A site that mixes exposed aromatic and sulfur-containing side chains with amides and carboxylates poses a double problem: a binder must cover nonpolar surface without leaving buried polar groups unpaired. The target here is a VOC domain-containing protein from Actinomycetes, and the binder is a helical minibinder of 87 residues.

Target sequence: MSSKMIFVNLPVTDLDRSKNFYEALGWKVNQDFTDQNAACIVIDDNICLMLLTREYFATFTKRPIADTVATAAAGYALSLGSAQEVDQLTEAAVAAGGREEVNEDKRSQEAEVGMHGRTFLDPDGHQWEPFWMDYPGAN

Starting design: MLSEEQRAKLRRMLEKVERMIEEGPDPDEAASLIEELRRAVKEFGDDEETRQVAFSLGIGIYRLQRDGDARSILKKVADIVRRLIEQ

Computed backbone of the complex, before any changes:
Amino acid sequence: MSSKMIFVNLPVTDLDRSKNFYEALGWKVNQDFTDQNAACIVIDDNICLMLLTREYFATFTKRPIADTVATAAAGYALSLGSAQEVDQLTEAAVAAGGREEVNEDKRSQEAEVGMHGRTFLDPDGHQWEPFWMDYPGAN
Amino acid sequence: MLSEEQRAKLRRMLEKVERMIEEGPDPDEAASLIEELRRAVKEFGDDEETRQVAFSLGIGIYRLQRDGDARSILKKVADIVRRLIEQ
């Protein structure tokens, strides 16, 4: 049986800016399902990010759209293949206009258990947490 | 590369898509037709190109439920299938 797909719908204030941000991370844009209202970002075979203008996002819900610039709403943890990939992705995000949030105590604690994680915000404050785990016994 | 038989099957299905676009598509019928296309493409093989097309058709089914504009989604589906046929 096929595994599930996830479509994460994120409201954004500037669709072109956000599309460019995620392209700079090396994620592919599906042009067939990208238009003036939405950009379809394919992260992996079953993981899609749908960047939606705020006007378009509002057509699917009557609740107010969260203010992710001023408040935290969600963190998207993404496992990567190496500590170097975590650094490369995070540094690409900052270079593309995102912002890193650094917690040195957390980094020290993670290093003690063989984990390397970082945190960045996209231009609308959506939070990403790339990480890698070094599993003991890999030889 | 698709066989001539596989290309012919896709052309027949593409004609159904184009007819549905012209006649004013019903979202449920559109979803059924896109799923039929996706299943057919998956049966053709497991190479990168056919997997990418099948994946894109899955996005189309999702967008159909979200957008509600079946005509627009079917036009995108037609373009995807046409490009595969013309490979």

All structures and binding outcomes described here are computed, and none is measured. Each round mutates the incumbent, the best design so far, and is compared with it. Mutations always refer to the binder, and target residues are identified as such.

## Round 1: K42M

K42M removes a charge from helix 2. The starting design cannot be reliably placed on the target, so K42 has no assignable partners. Predicted affinity is essentially unchanged. Placement remains uncertain, and the mutation is dropped.

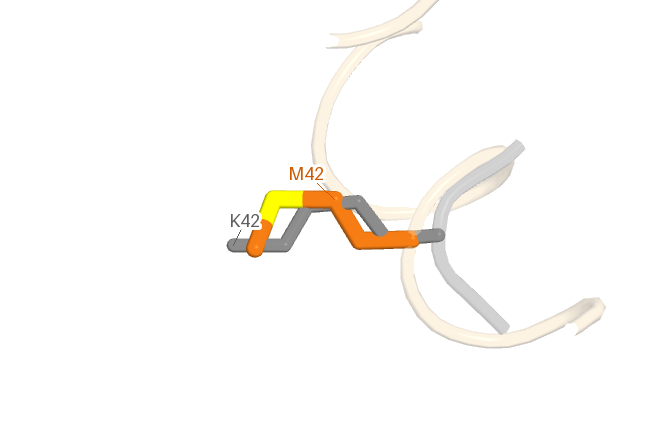
K42M, with no target residue near enough to draw; close-ups show old side chains in gray, new ones in orange and target residues in blue. These views use one predicted model apiece and draw its polar contacts as dashes; only those that persist from model to model count as bonds in the text.

## Round 2: F55M and R63Y

F55M and R63Y alter two helix 3 residues whose contacts are likewise undefined. The pair outperforms the starting design in silico and becomes the incumbent. A defined interface appears: M55 lies against target M5, V42, D45, N46 and C48, while Y63 meets target F33 and M50 and hydrogen-bonds to the F33 backbone. Either mutation could help seat the helix.

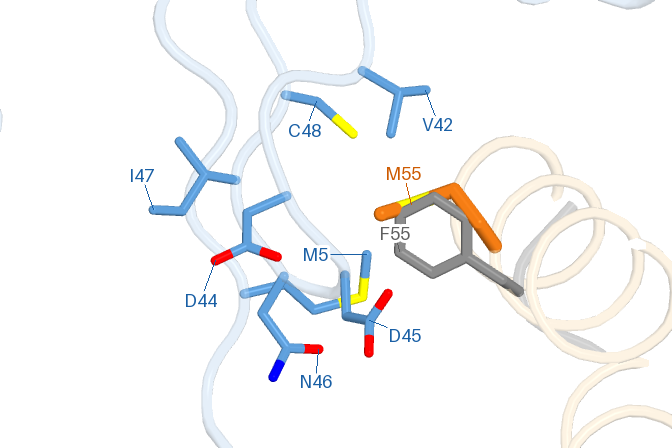
F55M with nearby target residues, including M5, V42, D45, N46 and C48.

## Round 3: M55Y and K76H

M55Y enlarges the residue beside target V42 and C48. On helix 4, K76H replaces a lysine that touches target F33 and hydrogen-bonds to the target D32 backbone. Predicted affinity decreases sharply, and both are discarded. The binder loses its defined placement, possibly because tyrosine crowds the patch or histidine cannot reach the lysine's partners.

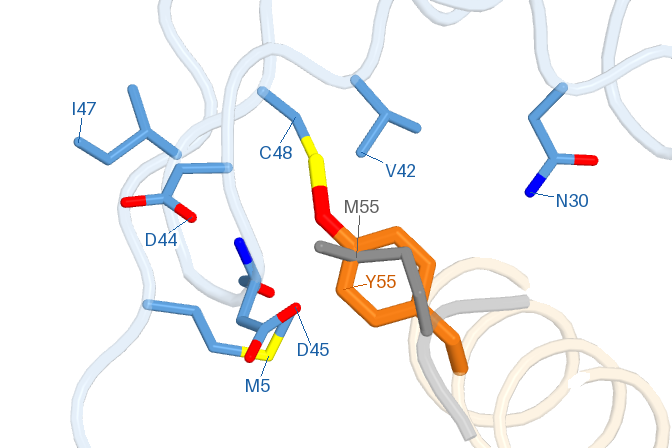
M55Y with target residues including M5, V42, D45 and C48.

## Round 4: S56R and Y62M

On helix 3, S56R replaces a hydrogen-bond partner of target N30. Y62M removes a tyrosine that contacts target F7 and M50 and bonds to target N9. The modelled interaction gets weaker, so the incumbent stays. No reliable structure emerges, leaving added bulk at 56 and lost ring packing at 62 as possible causes.

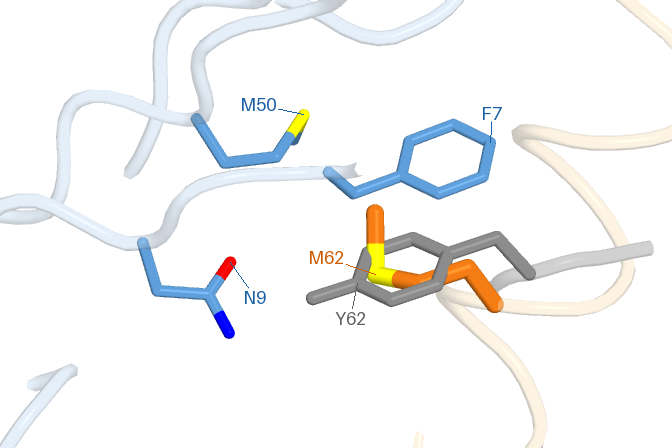
Y62M with target F7, N9 and M50.

## Round 5: R66L

R66L changes a helix 3 arginine that hydrogen-bonds to target N9 and rests against target F60. The variant scores about level with the incumbent and is not kept. Leucine retains only the F60 contact, suggesting that this arginine's charge and hydrogen bond bring little net benefit.

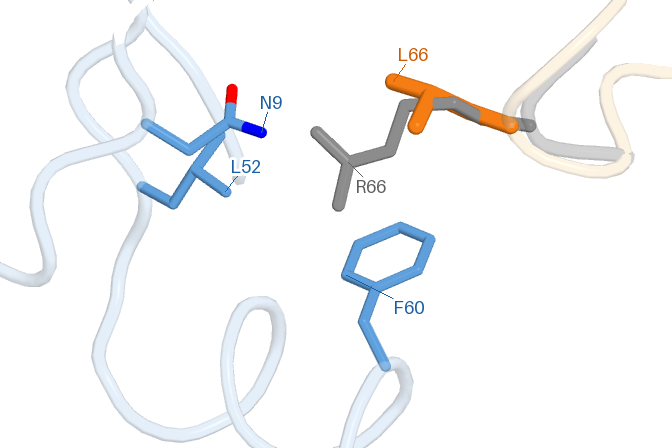
R66L with target N9, L52 and F60.

## Round 6: I59D and Y63L

I59D places a carboxylate midway along helix 3, where isoleucine contacts target N30, F33, C40 and C48. Y63L replaces the ring beside target F33 and M50. The pair is predicted to weaken binding greatly and is rejected. Its placement is uncertain. Burying charge in a largely nonpolar patch is a likely cost, although leucine also cannot make tyrosine's hydrogen bond.

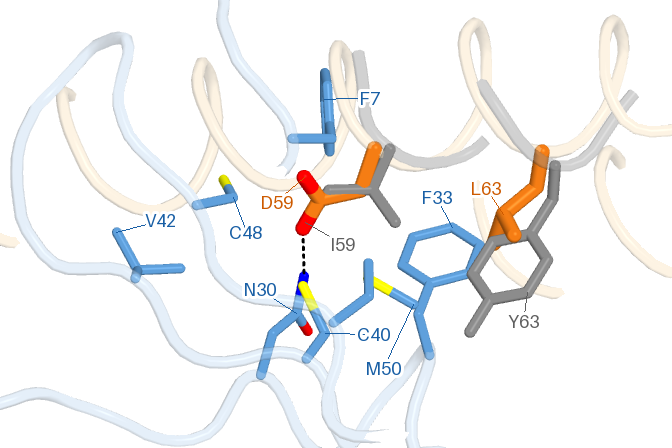
I59D and Y63L with target residues including N30, F33, C40, C48 and M50.

## Round 7: R51E and S56Y

R51E reverses a helix 3 charge that forms a salt bridge with target D45, and S56Y replaces the serine bonded to target N30. The variant scores far below the incumbent, which stands. No dependable binding mode remains. Repulsion between E51 and target D45 is plausible, but the bulk of Y56 may contribute.

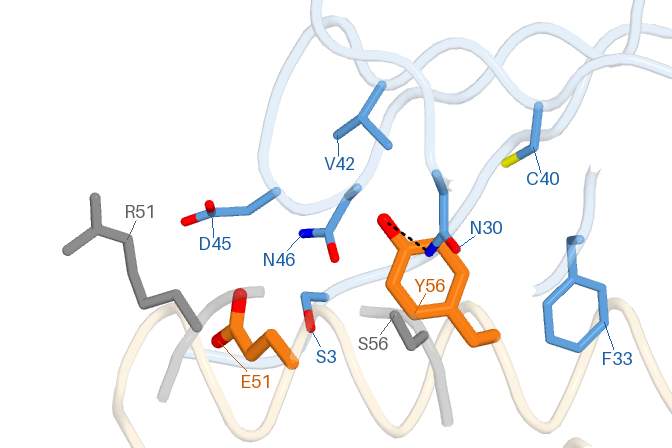
S56Y and R51E with target residues including N30, F33 and D45.

## Round 8: Q52K and S56N

On helix 3, Q52K changes a residue that grazes target K28, while S56N offers target N30 a different polar partner. Predicted affinity holds steady, and neither is retained. K52 finds no lasting contact, but N56 preserves the hydrogen bond and reaches target F33, so a compact amide appears acceptable. Binder I59 and R66 lose their links to target N30 and N9, respectively.

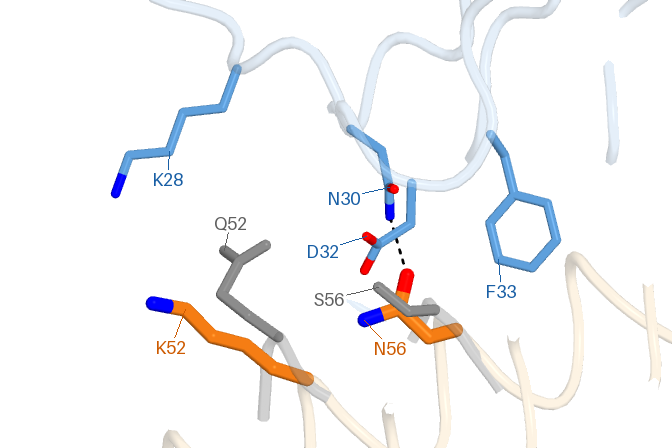
S56N and Q52K with target K28, N30, D32 and F33.

## Round 9: Y63R and D67T

Y63R restores arginine where tyrosine contacts target M50 and both the ring and backbone of target F33. D67T neutralizes a helix 3 residue without a steady partner. The modelled interaction gets stronger, and both carry forward.

R63 still lies against target F33 and M50 but hydrogen-bonds to target Y56, which T67 brushes. Binder I59 gains target F7. The more positive charge may suit this acidic target, though neither mutation is tested alone.

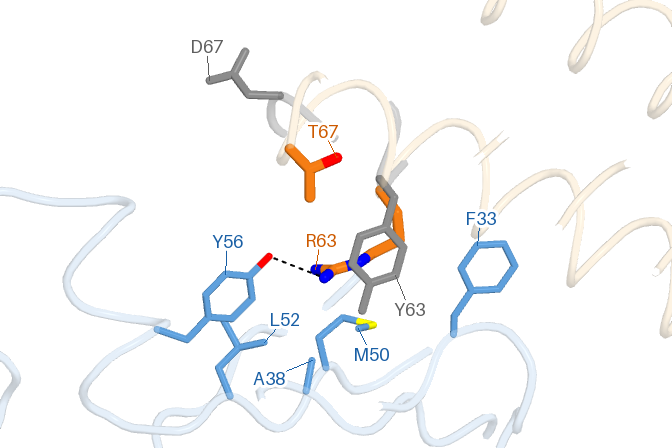
Y63R and D67T with target F33, A38, M50, L52 and Y56.

## Round 10: R66Q

R66Q substitutes a neutral amide for an arginine that now contacts only target F60. Predicted affinity increases, making this the incumbent. Q66 keeps that contact and hydrogen-bonds to target N9. Meanwhile, R63 trades its bond with target Y56 for one to the target F33 backbone and a salt bridge with target D35. The shorter side chain probably fits the N9 site better and may let R63 reorient.

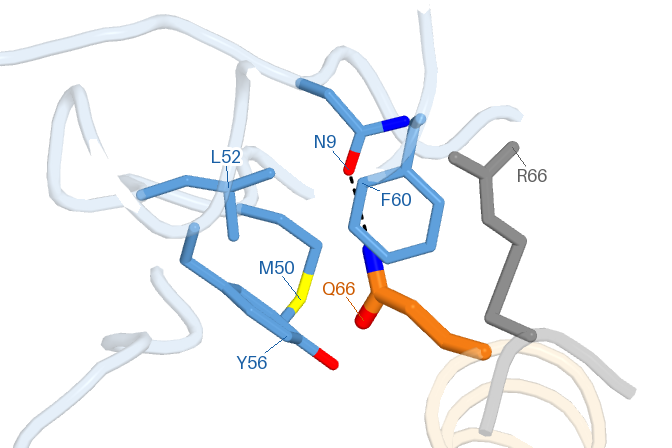
R66Q with target N9, M50, L52, Y56 and F60.

## Round 11: M55F and Q66R

M55F and Q66R restore two starting residues. In the incumbent, M55 touches target V42 and D45, and Q66 engages target N9 and F60. The pair underperforms in silico and is dropped.

F55 adds contacts with target M5 and C48, but I59 loses the latter. The bond from position 66 to target N9 disappears, and R63 exchanges its bonds to target F33 and D35 for one to target Y56. Reversing the previous gain could explain the result without any penalty from phenylalanine.

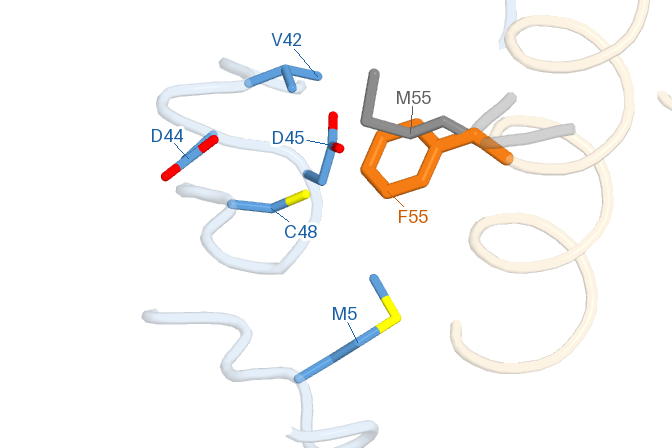
M55F with target M5, V42, D44, D45 and C48.

## Round 12: M55T and I80V

M55T puts a small hydroxyl-bearing residue where methionine meets target V42 and D45. I80V trims a helix 4 residue touching target D32 and F33. The variant scores far above the incumbent and replaces it.

T55 keeps both contacts and adds a hydrogen bond to the target D45 backbone, while R51 settles against the same aspartate. V80 retains target D32, and binder V77 now meets target F33. The new bond and a closer fit may both help; their shares cannot be separated.

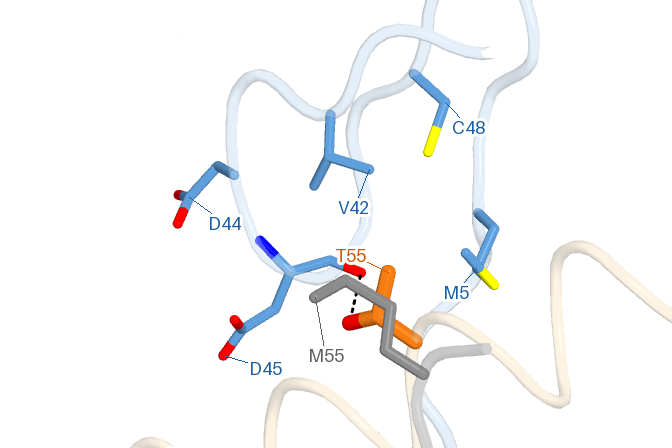
M55T with target M5, V42, D44, D45 and C48.

## Round 13: R39N and K42M

R39N and K42M remove two charges from helix 2, where R39 has no stable partner and K42 only skims target S2 and S3. The modelled interaction is much the same, and the incumbent remains. N39 stays unengaged and M42 meets target M1, a chain end perhaps too mobile to offer much.

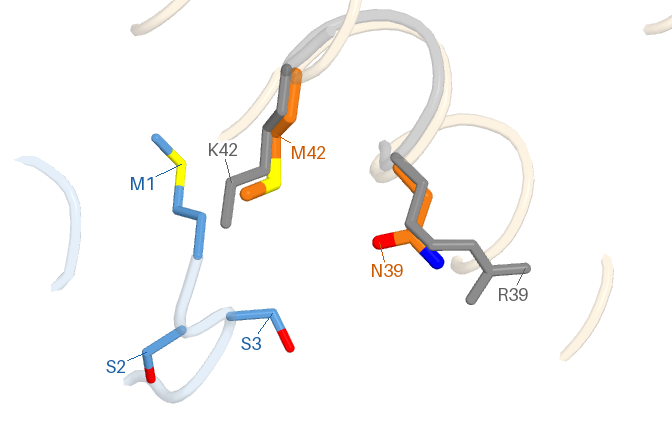
K42M and R39N with target M1, S2 and S3.

## Round 14: S56Y and R63Y

S56Y replaces the partner of target N30, and R63Y replaces the arginine engaging target F33, D35 and M50. Together they are predicted to weaken binding, and neither is kept.

Y56 contacts target D32 and F33, bonding to D32 instead of N30. Y63 preserves the arginine's contacts except the salt bridge. Binder R38 and K76 gain bonds to the target backbone, but T55, I59 and Q66 lose target V42, N30 and N9, respectively. These scattered losses suggest that helix 3 shifts.

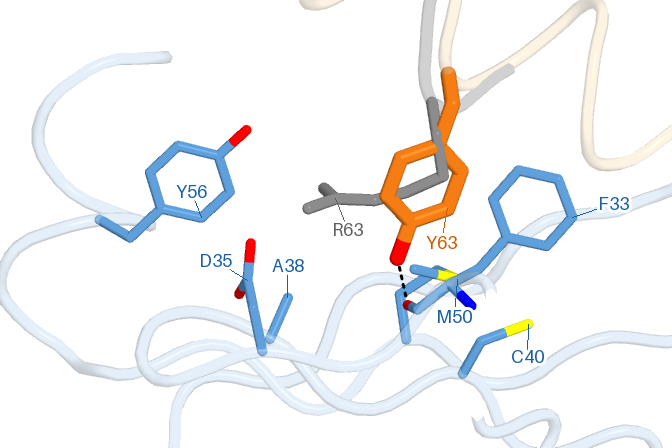
R63Y with target residues including F33, D35, M50 and Y56.

## Round 15: Y62H and R71K

Y62H shrinks the ring that contacts target F7, N9 and M50, while R71K changes a helix 4 residue without lasting target contact. Predicted affinity is about the same, so neither is adopted. K71 remains unengaged. H62 keeps target F7 and M50 without the N9 hydrogen bond, suggesting that the ring matters more than the hydroxyl.

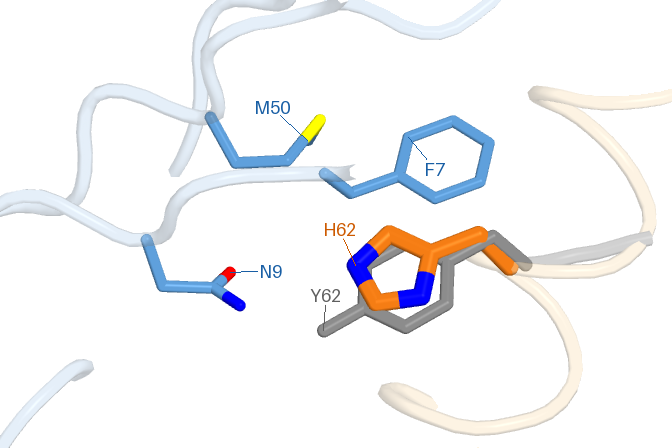
Y62H with target F7, N9 and M50.

## Round 16: S72Y

S72Y enlarges a helix 4 residue that has no consistent target partner. The variant roughly matches the incumbent in silico and is set aside. Y72 hydrogen-bonds to target D35, but a peripheral bond may do little more than replace one to water.

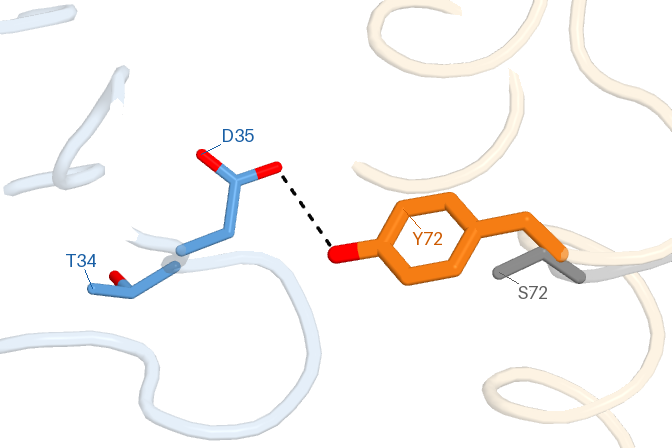
S72Y with target T34 and D35.

## Round 17: I21V and L33I

I21V on helix 1 and L33I on helix 2 change aliphatic residues that make no sustained target contact. Predicted binding is effectively unaltered, and the incumbent stays. Neither replacement engages the target, and the fold apparently accommodates both.

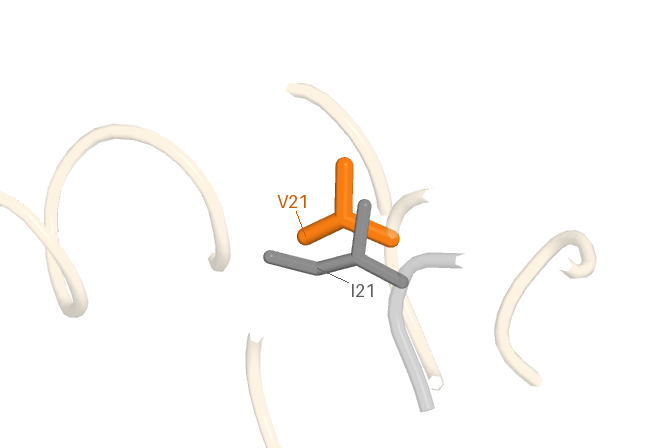
I21V, with no target residue close enough to show.

## Round 18: S56A and Q66I

S56A removes the hydroxyl bonded to target N30, and Q66I removes the amide that bonds to target N9 beside target F60. Predicted affinity decreases, and both are rejected. A56 only brushes target N30 and F33, I66 keeps target F60, and V77 loses target F33. The missing hydrogen bonds are a likely cause, though either mutation could dominate.

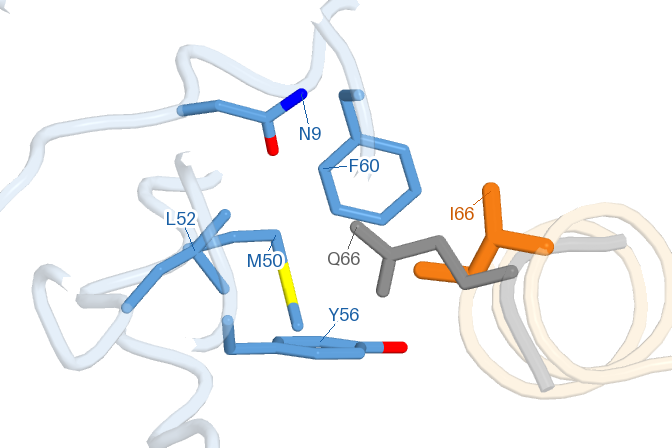
Q66I with target N9, M50, L52, Y56 and F60.

## Round 19: K42M and Y62H

K42M changes the lysine lightly touching target S2 and S3, and Y62H changes the tyrosine engaging target F7, N9 and M50. The pair scores on a par with the incumbent and is not retained. M42 reaches target M1, while H62 keeps its packing but loses the bond to target N9. Both changes again appear tolerated.

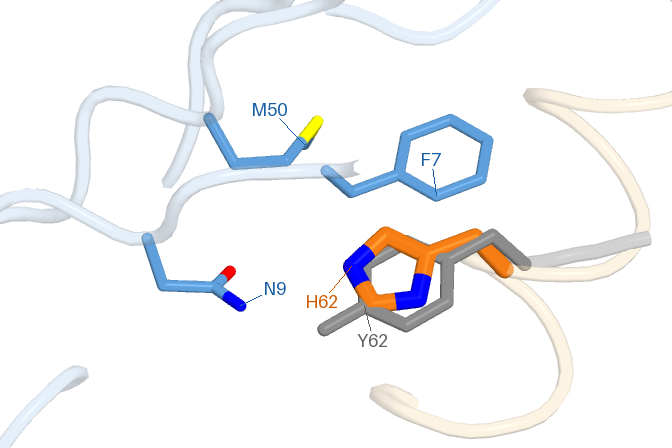
Y62H beside target F7, N9 and M50.

## What the predictions favor

The best design is that of round 12, which carries F55T, R66Q, D67T and I80V relative to the start. It far outperforms the starting design in silico and has a confidently predicted interface.

Final design: MLSEEQRAKLRRMLEKVERMIEEGPDPDEAASLIEELRRAVKEFGDDEETRQVATSLGIGIYRLQQTGDARSILKKVADVVRRLIEQ

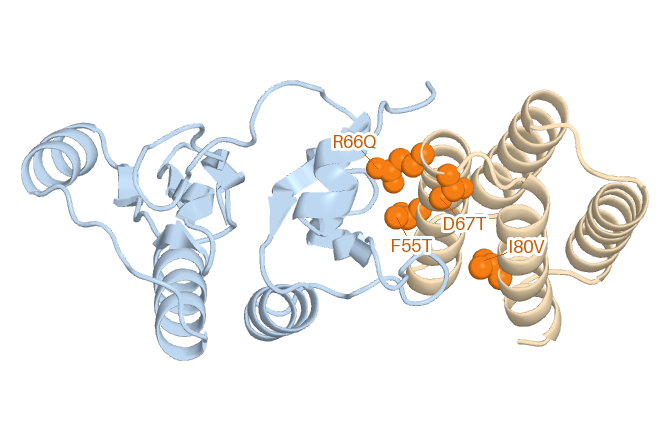
The final complex, with the target in pale blue, the binder in pale orange and side chains that differ from the start as orange spheres.

The predictions favor an interface carried by helix 3, with a nonpolar center. An aliphatic I59 covers target F7, F33, C40 and C48, and a ring at 62, tyrosine or histidine, lies against target F7 and M50.

Around this center, they favor compact hydrogen-bonding residues: threonine at 55 for the target D45 backbone, serine or asparagine at 56 for target N30, and glutamine at 66 for target N9. Only the glutamine's benefit is isolated by a single mutation. Arginines at 51, 63 and 83 pair with target D45, D35 and D32, respectively. From helix 4, I73, K76 and V77 surround target F33 and V80 meets target D32, while R38 on helix 2 contacts target M5.

Extra peripheral contacts from positions 42 and 72 bring no clear predicted gain. The changes to avoid, all inferred from paired mutations, are acidic residues at 51 or 59, tyrosine at 55, bulky residues at 56, loss of the ring at 62, and removal of the polar groups at 56 and 66 together.